Scientist: This site on a thioredoxin family protein from Microbacterium offers a strand with backbone groups available for hydrogen bonding, flanked by loops that mix hydrophobic and charged side chains. How does a minibinder cover the greasy parts while satisfying the polar ones?

The target is: MKIQVVHIDECPNWETTGDRVQAVLGRLGLPDVPVEFVLVETLVDAAAVGFAGSPTVLVDGEDVVPSAGQTTNIACRVYATETGLAGLPSESQIEAGIRARLS

The 78-residue starting binder is: SGPTYRIYALSEDYRVISPEEDGKNKLLLTFKDLKTKEIYKAPIKLSEEIIDKPKIVKAKRKDGKEASFKFKVEDLSN

Here is the predicted structure of the unmutated complex.
């Protein structure tokens, strides 16, 4: 299992997203799962990875919050979380995506 | 769980960077001019009228200078 946090340079949320992923992994007893930060600077970068807007969290290439597909646009993303609209996924959303890949 | 959206600029001269929640169904968008590095903010209301359609908004710098930015909100749940 490999987790990727895919983000643009200007994104203020990429570090916090990584922190949430690490916290979820710790709670699941998966501390050795590698977490990679993937920077998207160009349309070519976006096309090379399953980018759906910054930040995107991928578990073995699959988005933790399923969407209508990837984009080559340099975009930001809005998540509908249990506490409202946010610029990054909640820990519950990340956990659900990780658990979906454990079975 | 609920719907997700994608927001991007319809220009190579600037980018939309991380939106902030600004109330129920409202977002505060931040635009960065890539040439001047100036930061502008504008509130928007998410509604069916703006989703999947080009929109132009006037945004403000901290000092009150205004500029217009063209962007699009895509609904990713459909």
């Amino acid at each position: 299992m490999k987790i990727q946090v895919v983000h643009i340079d200007e994104c203020p949320n990429w570090e916090t997203t990584g922190d949430r992923v690490q916290a979820v992994l710790g709670r699941l007893g998966l501390p050795d799962v590698p977490v990679e930060f993937v920077l998207v600077e160009t349309l070519v970068d976006a096309a090379a990875v399953g980018f759906a807007g910054s930040p995107t969290v991928l578990v073995d290439g699959e988005d933790v919050v399923p969407s209508a597909g990837q984009t080559t646009n340099i975009a930001c993303r809005v998540y509908a979380t249990e506490t409202g609209l946010a610029g990054l996924p909640s820990e519950s959303q990340i956990e659900a995506g990780i658990r979906a890949r454990l079975s | 769980s609920g719907p997700t959206y994608r927001i991007y600029a319809l220009s190579e001269d600037y980018r939309v960077i991380s939106p902030e929640e600004d109330g129920k169904n409202k977002l505060l968008l931040t635009f960065k001019d890539l040439k001047t590095k100036e930061i502008y903010k504008a509130p928007i209301k998410l509604s069916e009228e703006i989703i999947d359609k080009p929109k132009i908004v006037k945004a403000k710098r901290k000092d009150g200078k205004e500029a217009s930015f063209k962007f699009k909100v895509e609904d990713l749940s459909n």

Colleague: The starting design pairs its first strand with that target strand, binder Tyr5 and Ile7 making backbone hydrogen bonds to target Val78 and Cys76. Its second and third strands and a C-terminal loop add further contacts. All structures and binding changes here are computed predictions, not measurements.

Scientist: What does Gly2Leu do in the binder's N-terminal loop?

Colleague: Predicted binding is essentially unchanged. Glycine only grazes target Ala80, whereas leucine rests against it, but binder Val16 loses contact with target Cys76. The starting design remains the incumbent, the best so far and the basis for the next mutant.

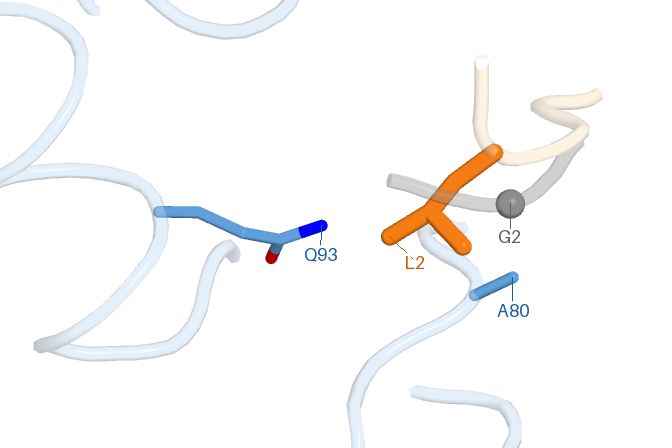
Gly2Leu is shown with target Ala80 and Gln93, the old side chain in gray, the new in orange and target residues in blue. In every panel, a dashed line is a polar contact in that particular model; a bond that most other predictions lack is treated as absent in the text.

Scientist: And Ile7Val, in the first strand?

Colleague: It is predicted to improve binding and becomes the incumbent. The backbone bond to target Cys76 stays, while the shorter side chain contacts Cys76 instead of Val78. Binder Thr4 trades contact with target Tyr79 for hydrogen bonds to Arg77 and the Val78 backbone, though binder Arg6 loses its bond to target Gly69. Valine may let the paired strands settle together better.

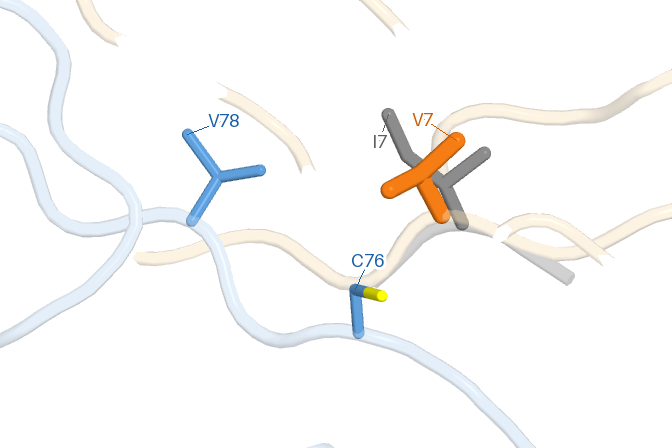
Ile7Val is shown with target Cys76 and Val78.

Scientist: What about Tyr5Trp, on the same strand?

Colleague: Modelled binding improves, so tryptophan is carried forward. It keeps tyrosine's backbone bond and contact with target Val78 and also reaches Ala80 and Leu85. The larger ring probably covers more of this hydrophobic patch. Binder Ser1 also picks up target Pro66.

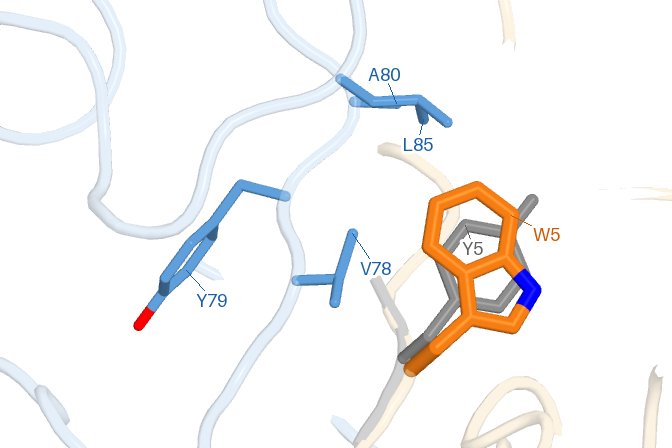
Tyr5Trp appears beside target Val78, Tyr79, Ala80 and Leu85.

Scientist: Suppose Leu27Tyr, in the third strand, comes with Leu46Ser, in a loop?

Colleague: The pair is predicted to impair binding greatly and is dropped. Binder Leu27 touches target Val78 and Leu85, but tyrosine keeps only Leu85, and serine gives up Leu46's contact with that same target leucine. Binder Thr4 also loses its bond to target Arg77, although binder Arg6 gains hydrogen bonds. Poorer hydrophobic cover is a plausible cause, but neither mutation is isolated.

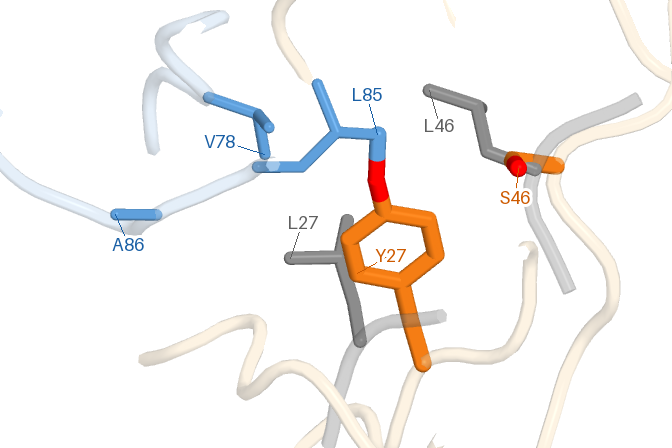
Leu27Tyr and Leu46Ser are shown with target Val78, Leu85 and Ala86.

Scientist: How does Leu76Ile fare, in the binder's C-terminal loop?

Colleague: The prediction is improved binding, making this the incumbent. Both isomers lie against target Ser67 and form a backbone bond with Ala68, but isoleucine also meets Arg77. Branching nearer the backbone may suit the space beside that arginine, whose chain offers nonpolar surface.

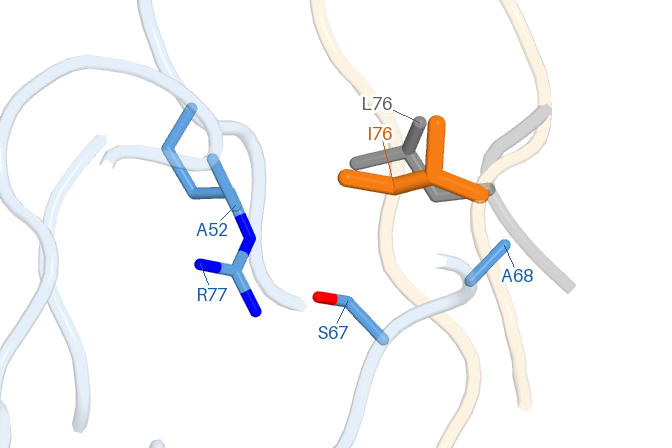
Leu76Ile is drawn with target Ala52, Ser67, Ala68 and Arg77.

Scientist: What of Arg6Tyr in the first strand, with Leu27Phe and Lys32Tyr in the third?

Colleague: Together they are predicted to impair binding, and the incumbent stands. Binder Tyr6 exchanges arginine's hydrogen bond to target Thr71 for one to the Gln70 backbone, and touches Ala52, Gly53 and Ala75. Phenylalanine keeps leucine's partners. Binder Tyr32 loses lysine's salt bridge to target Glu10, and binder Ile76 leaves target Arg77. Those losses may outweigh new backbone bonds elsewhere, though the blame cannot be divided.

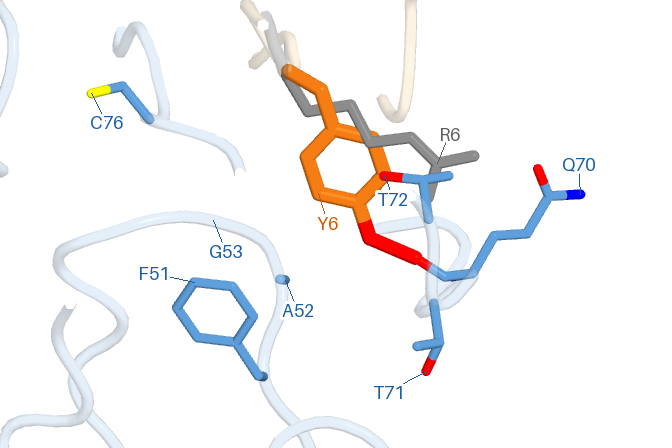
Arg6Tyr is shown with target residues including Ala52, Gly53, Gln70 and Thr71.

Scientist: And Leu27Trp alone?

Colleague: It impairs computed binding, so leucine stays. Tryptophan touches target Leu85 and Ala86 but leaves Val78, while binder Pro3 and Trp5 both lose target Ala80. The bulky ring seems to disturb how its neighbors fit the patch.

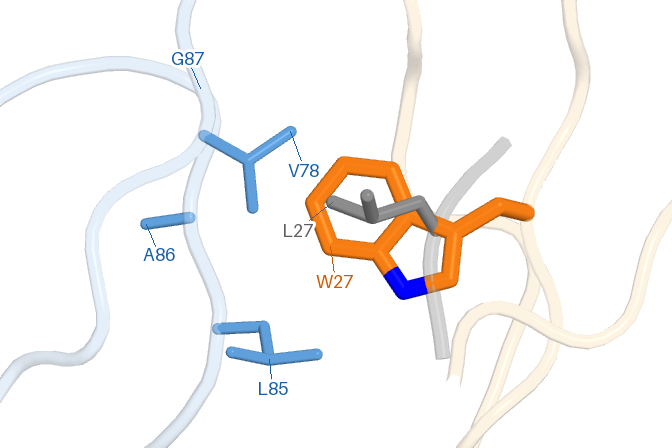
Leu27Trp appears with target Val78, Leu85, Ala86 and Gly87.

Scientist: What happens with Ser1Asp at the N-terminus, Pro19Glu in the second strand, and Ile76Leu?

Colleague: Predicted binding is severely impaired, and none is kept. Binder Pro19 nestles against target Cys76, Val78 and Gly87, whereas glutamate merely brushes Pro12. Aspartate scarcely reaches serine's partner, target Pro66, and leucine gives up target Arg77. A charge probably suits proline's largely nonpolar site poorly, but this mutant also undoes an earlier gain.

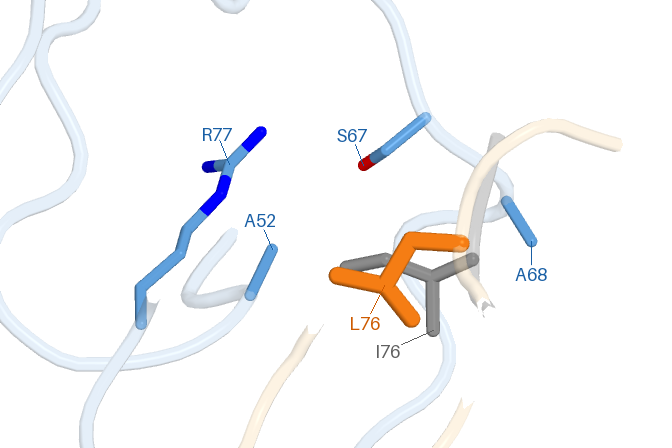
Ile76Leu is shown with target Ala52, Ser67, Ala68 and Arg77.

Scientist: How about Pro19Met by itself?

Colleague: That is predicted to impair binding, so proline remains. Methionine holds on to target Val78 and Gly87 but loses Cys76, as does the side chain of binder Val7. Hydrophobicity alone is apparently insufficient, and proline's compact, rigid ring may be what fits.

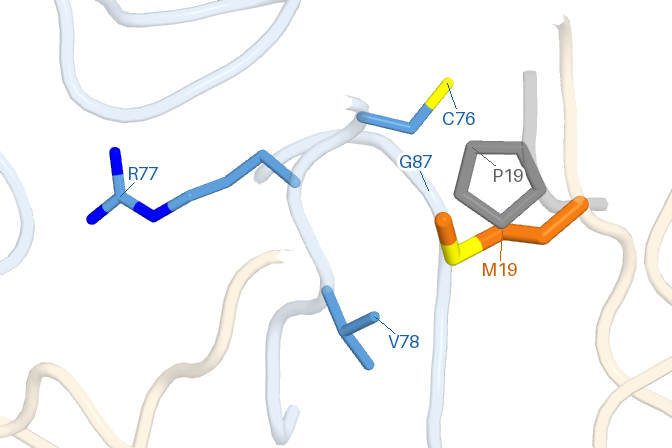
Pro19Met is drawn beside target Cys76, Arg77, Val78 and Gly87.

Scientist: And Pro3Phe, in the N-terminal loop, combined with Val7Ile and Pro19Tyr?

Colleague: Impaired binding is predicted, leaving the incumbent in place. Tyrosine retains proline's partners and adds hydrogen bonds to the target backbone at Arg77, Ala86 and Gly87. Binder Phe3 makes a backbone bond with target Ala80 in place of proline's nonpolar contact, binder Ile7 shifts back to target Val78, and binder Leu27 loses target Leu85. Extra hydrogen bonds do not guarantee a gain, though tyrosine's own effect is unresolved.

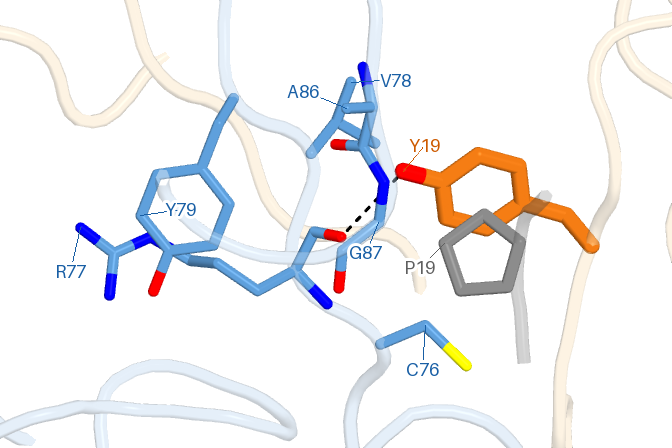
Pro19Tyr is shown with target Cys76, Arg77, Val78, Tyr79, Ala86 and Gly87.

Scientist: What does Ile39Met do in the fourth strand?

Colleague: It leaves predicted binding about where it is and is not adopted. Neither side chain has a lasting contact with the target, which probably explains the indifference.

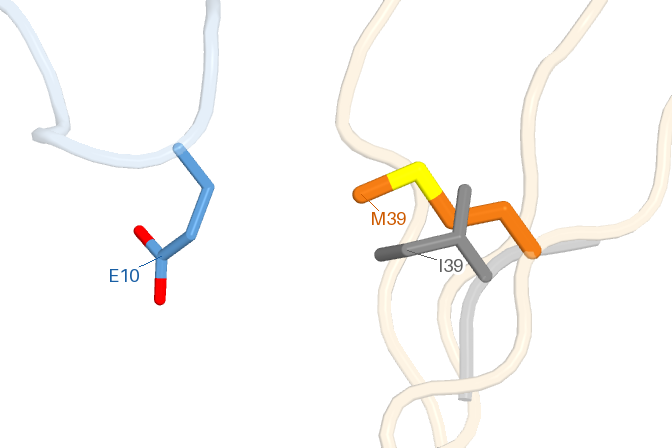
Ile39Met is shown with target Glu10.

Scientist: What about Ser18Ile, in the second strand, with Ile76Val?

Colleague: This mutant is expected to impair binding and is set aside. Binder residue 18 moves from target Pro12 to Val78 and Gly87, its backbone bonding to Asn13, while binder Pro19 loses target Cys76 and Gly87. Binder Val76 keeps target Ser67 and Ala68 but misses Arg77. Either displacing the proline or shortening residue 76 could be responsible.

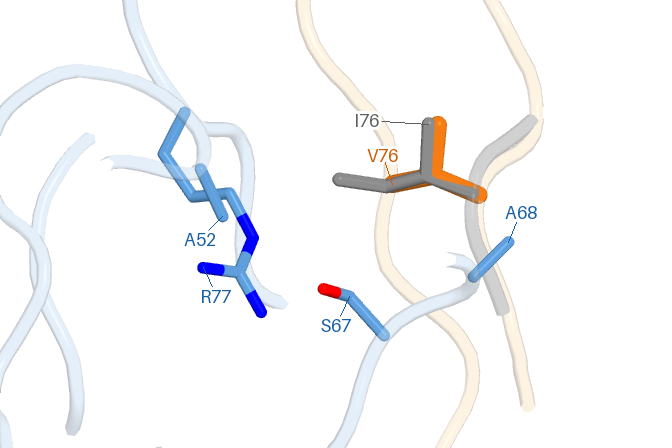
Ile76Val appears with target Ala52, Ser67, Ala68 and Arg77.

Scientist: Suppose Gly2Leu comes with Ser18Gly and the loop mutation Asn25Asp?

Colleague: The trio is predicted to improve binding, and all three enter the incumbent. Binder Leu2 now reaches target Gln93. Binder Gly18 only skims target Pro12, where serine rests, and residue 25 hardly meets target Leu85 in either form. Binder Lys24 gains a backbone bond to that leucine, although binder Arg6 loses its bond to target Thr71 and binder Lys32 loses its close fit against target Glu10. The chain may be reseating, but no single mutation can take the credit.

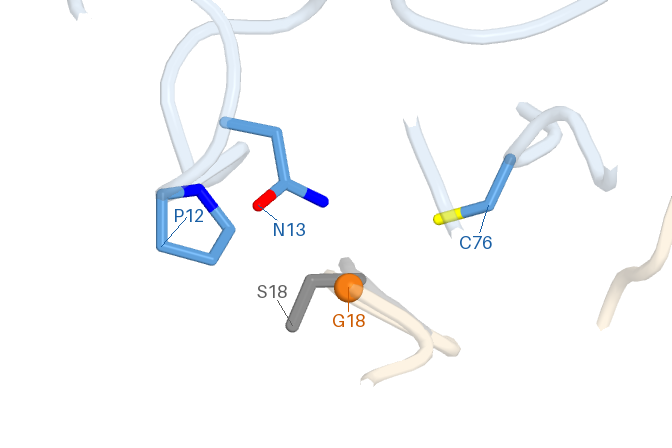
Ser18Gly is drawn with target Pro12, Asn13 and Cys76.

Scientist: How do Arg15Gln and Glu21Ala fare, both in the second strand?

Colleague: Computed binding hardly moves, so neither is retained. Glutamine keeps arginine's contact with target Ile74 but lacks its salt bridge to Glu10, and alanine largely withdraws from target Ala86. Meanwhile binder Pro19 regains target Val78 and binder Lys32 regains target Glu10, which may compensate.

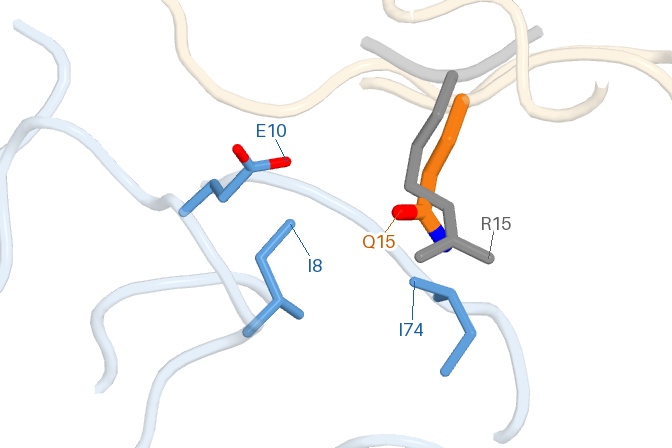
Arg15Gln is shown with target Ile8, Glu10 and Ile74.

Scientist: And Tyr8Ser, in the first strand?

Colleague: No appreciable change in binding is predicted, and tyrosine stays. Serine still touches target Ala75 but not Asn73. Elsewhere, binder Pro3 and Arg6 gain hydrogen bonds as binder Val7 and Ile17 lose contacts. The ring appears dispensable, or its loss is offset.

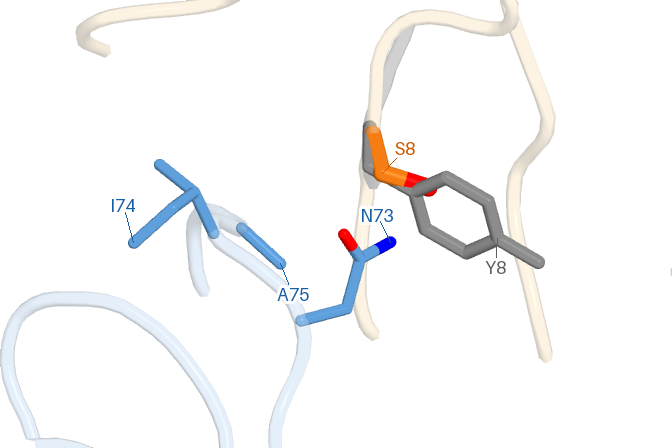
Tyr8Ser appears beside target Asn73, Ile74 and Ala75.

Scientist: What of Arg6Asn in the first strand with Val16Ile in the second?

Colleague: They are predicted to improve binding and join the incumbent. Arginine lies against target Thr71 and Ala75. Asparagine keeps Ala75 and hydrogen-bonds to Thr71 and the target's Ala52 backbone. Isoleucine touches target Cys76 as valine does, and binder Lys32 settles against target Glu10. The short amide plausibly suits these polar groups, but its effect is not separated from isoleucine's.

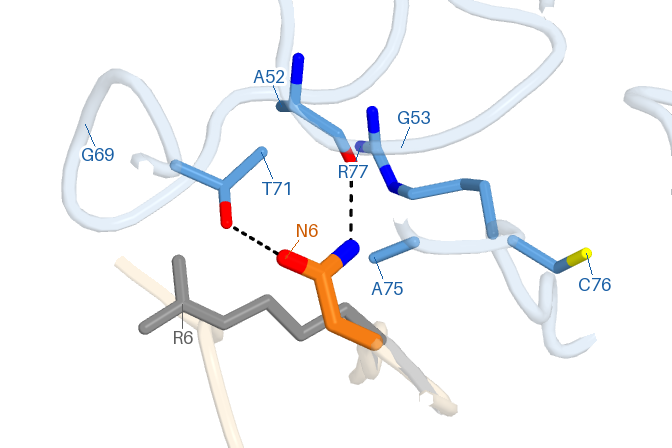
Arg6Asn is shown with target residues including Ala52, Gly69, Thr71 and Ala75.

Scientist: Which design comes out best overall?

Colleague: That latest incumbent, which is predicted to bind far better than the start, with a confidently modelled interface. It carries Gly2Leu, Tyr5Trp, Arg6Asn, Ile7Val, Val16Ile, Ser18Gly, Asn25Asp and Leu76Ile.

Its sequence is: SLPTWNVYALSEDYRIIGPEEDGKDKLLLTFKDLKTKEIYKAPIKLSEEIIDKPKIVKAKRKDGKEASFKFKVEDISN

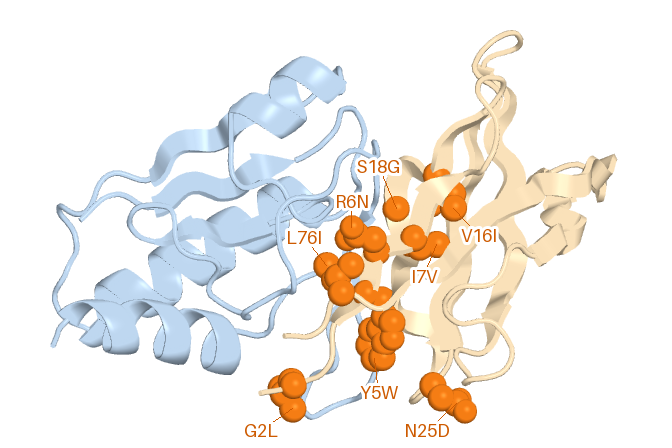
The final complex shows the target in pale blue and the binder in pale orange, with side chains that differ from the start as orange spheres.

Scientist: So what does this target want from a binder?

Colleague: The predictions favor a strand paired with target Cys76 and Val78, with a large aromatic at binder position 5 to cover target Val78, Ala80 and Leu85, and a small branched valine at position 7. At binder position 76 they favor isoleucine, which reaches target Arg77. Single mutations support these choices, as well as keeping binder Pro19 and Leu27.

Less certainly, because the evidence comes from combinations, they favor a short hydrogen-bonding side chain at binder position 6, a hydrophobic one at 46, and lysine at 32 facing target Glu10. Binder positions 8, 15, 21 and 39 tolerate the substitutions tried. The changes to avoid are aromatics at 27, replacing Pro19, and leucine or valine at 76, since every mutant introducing one is predicted to impair binding.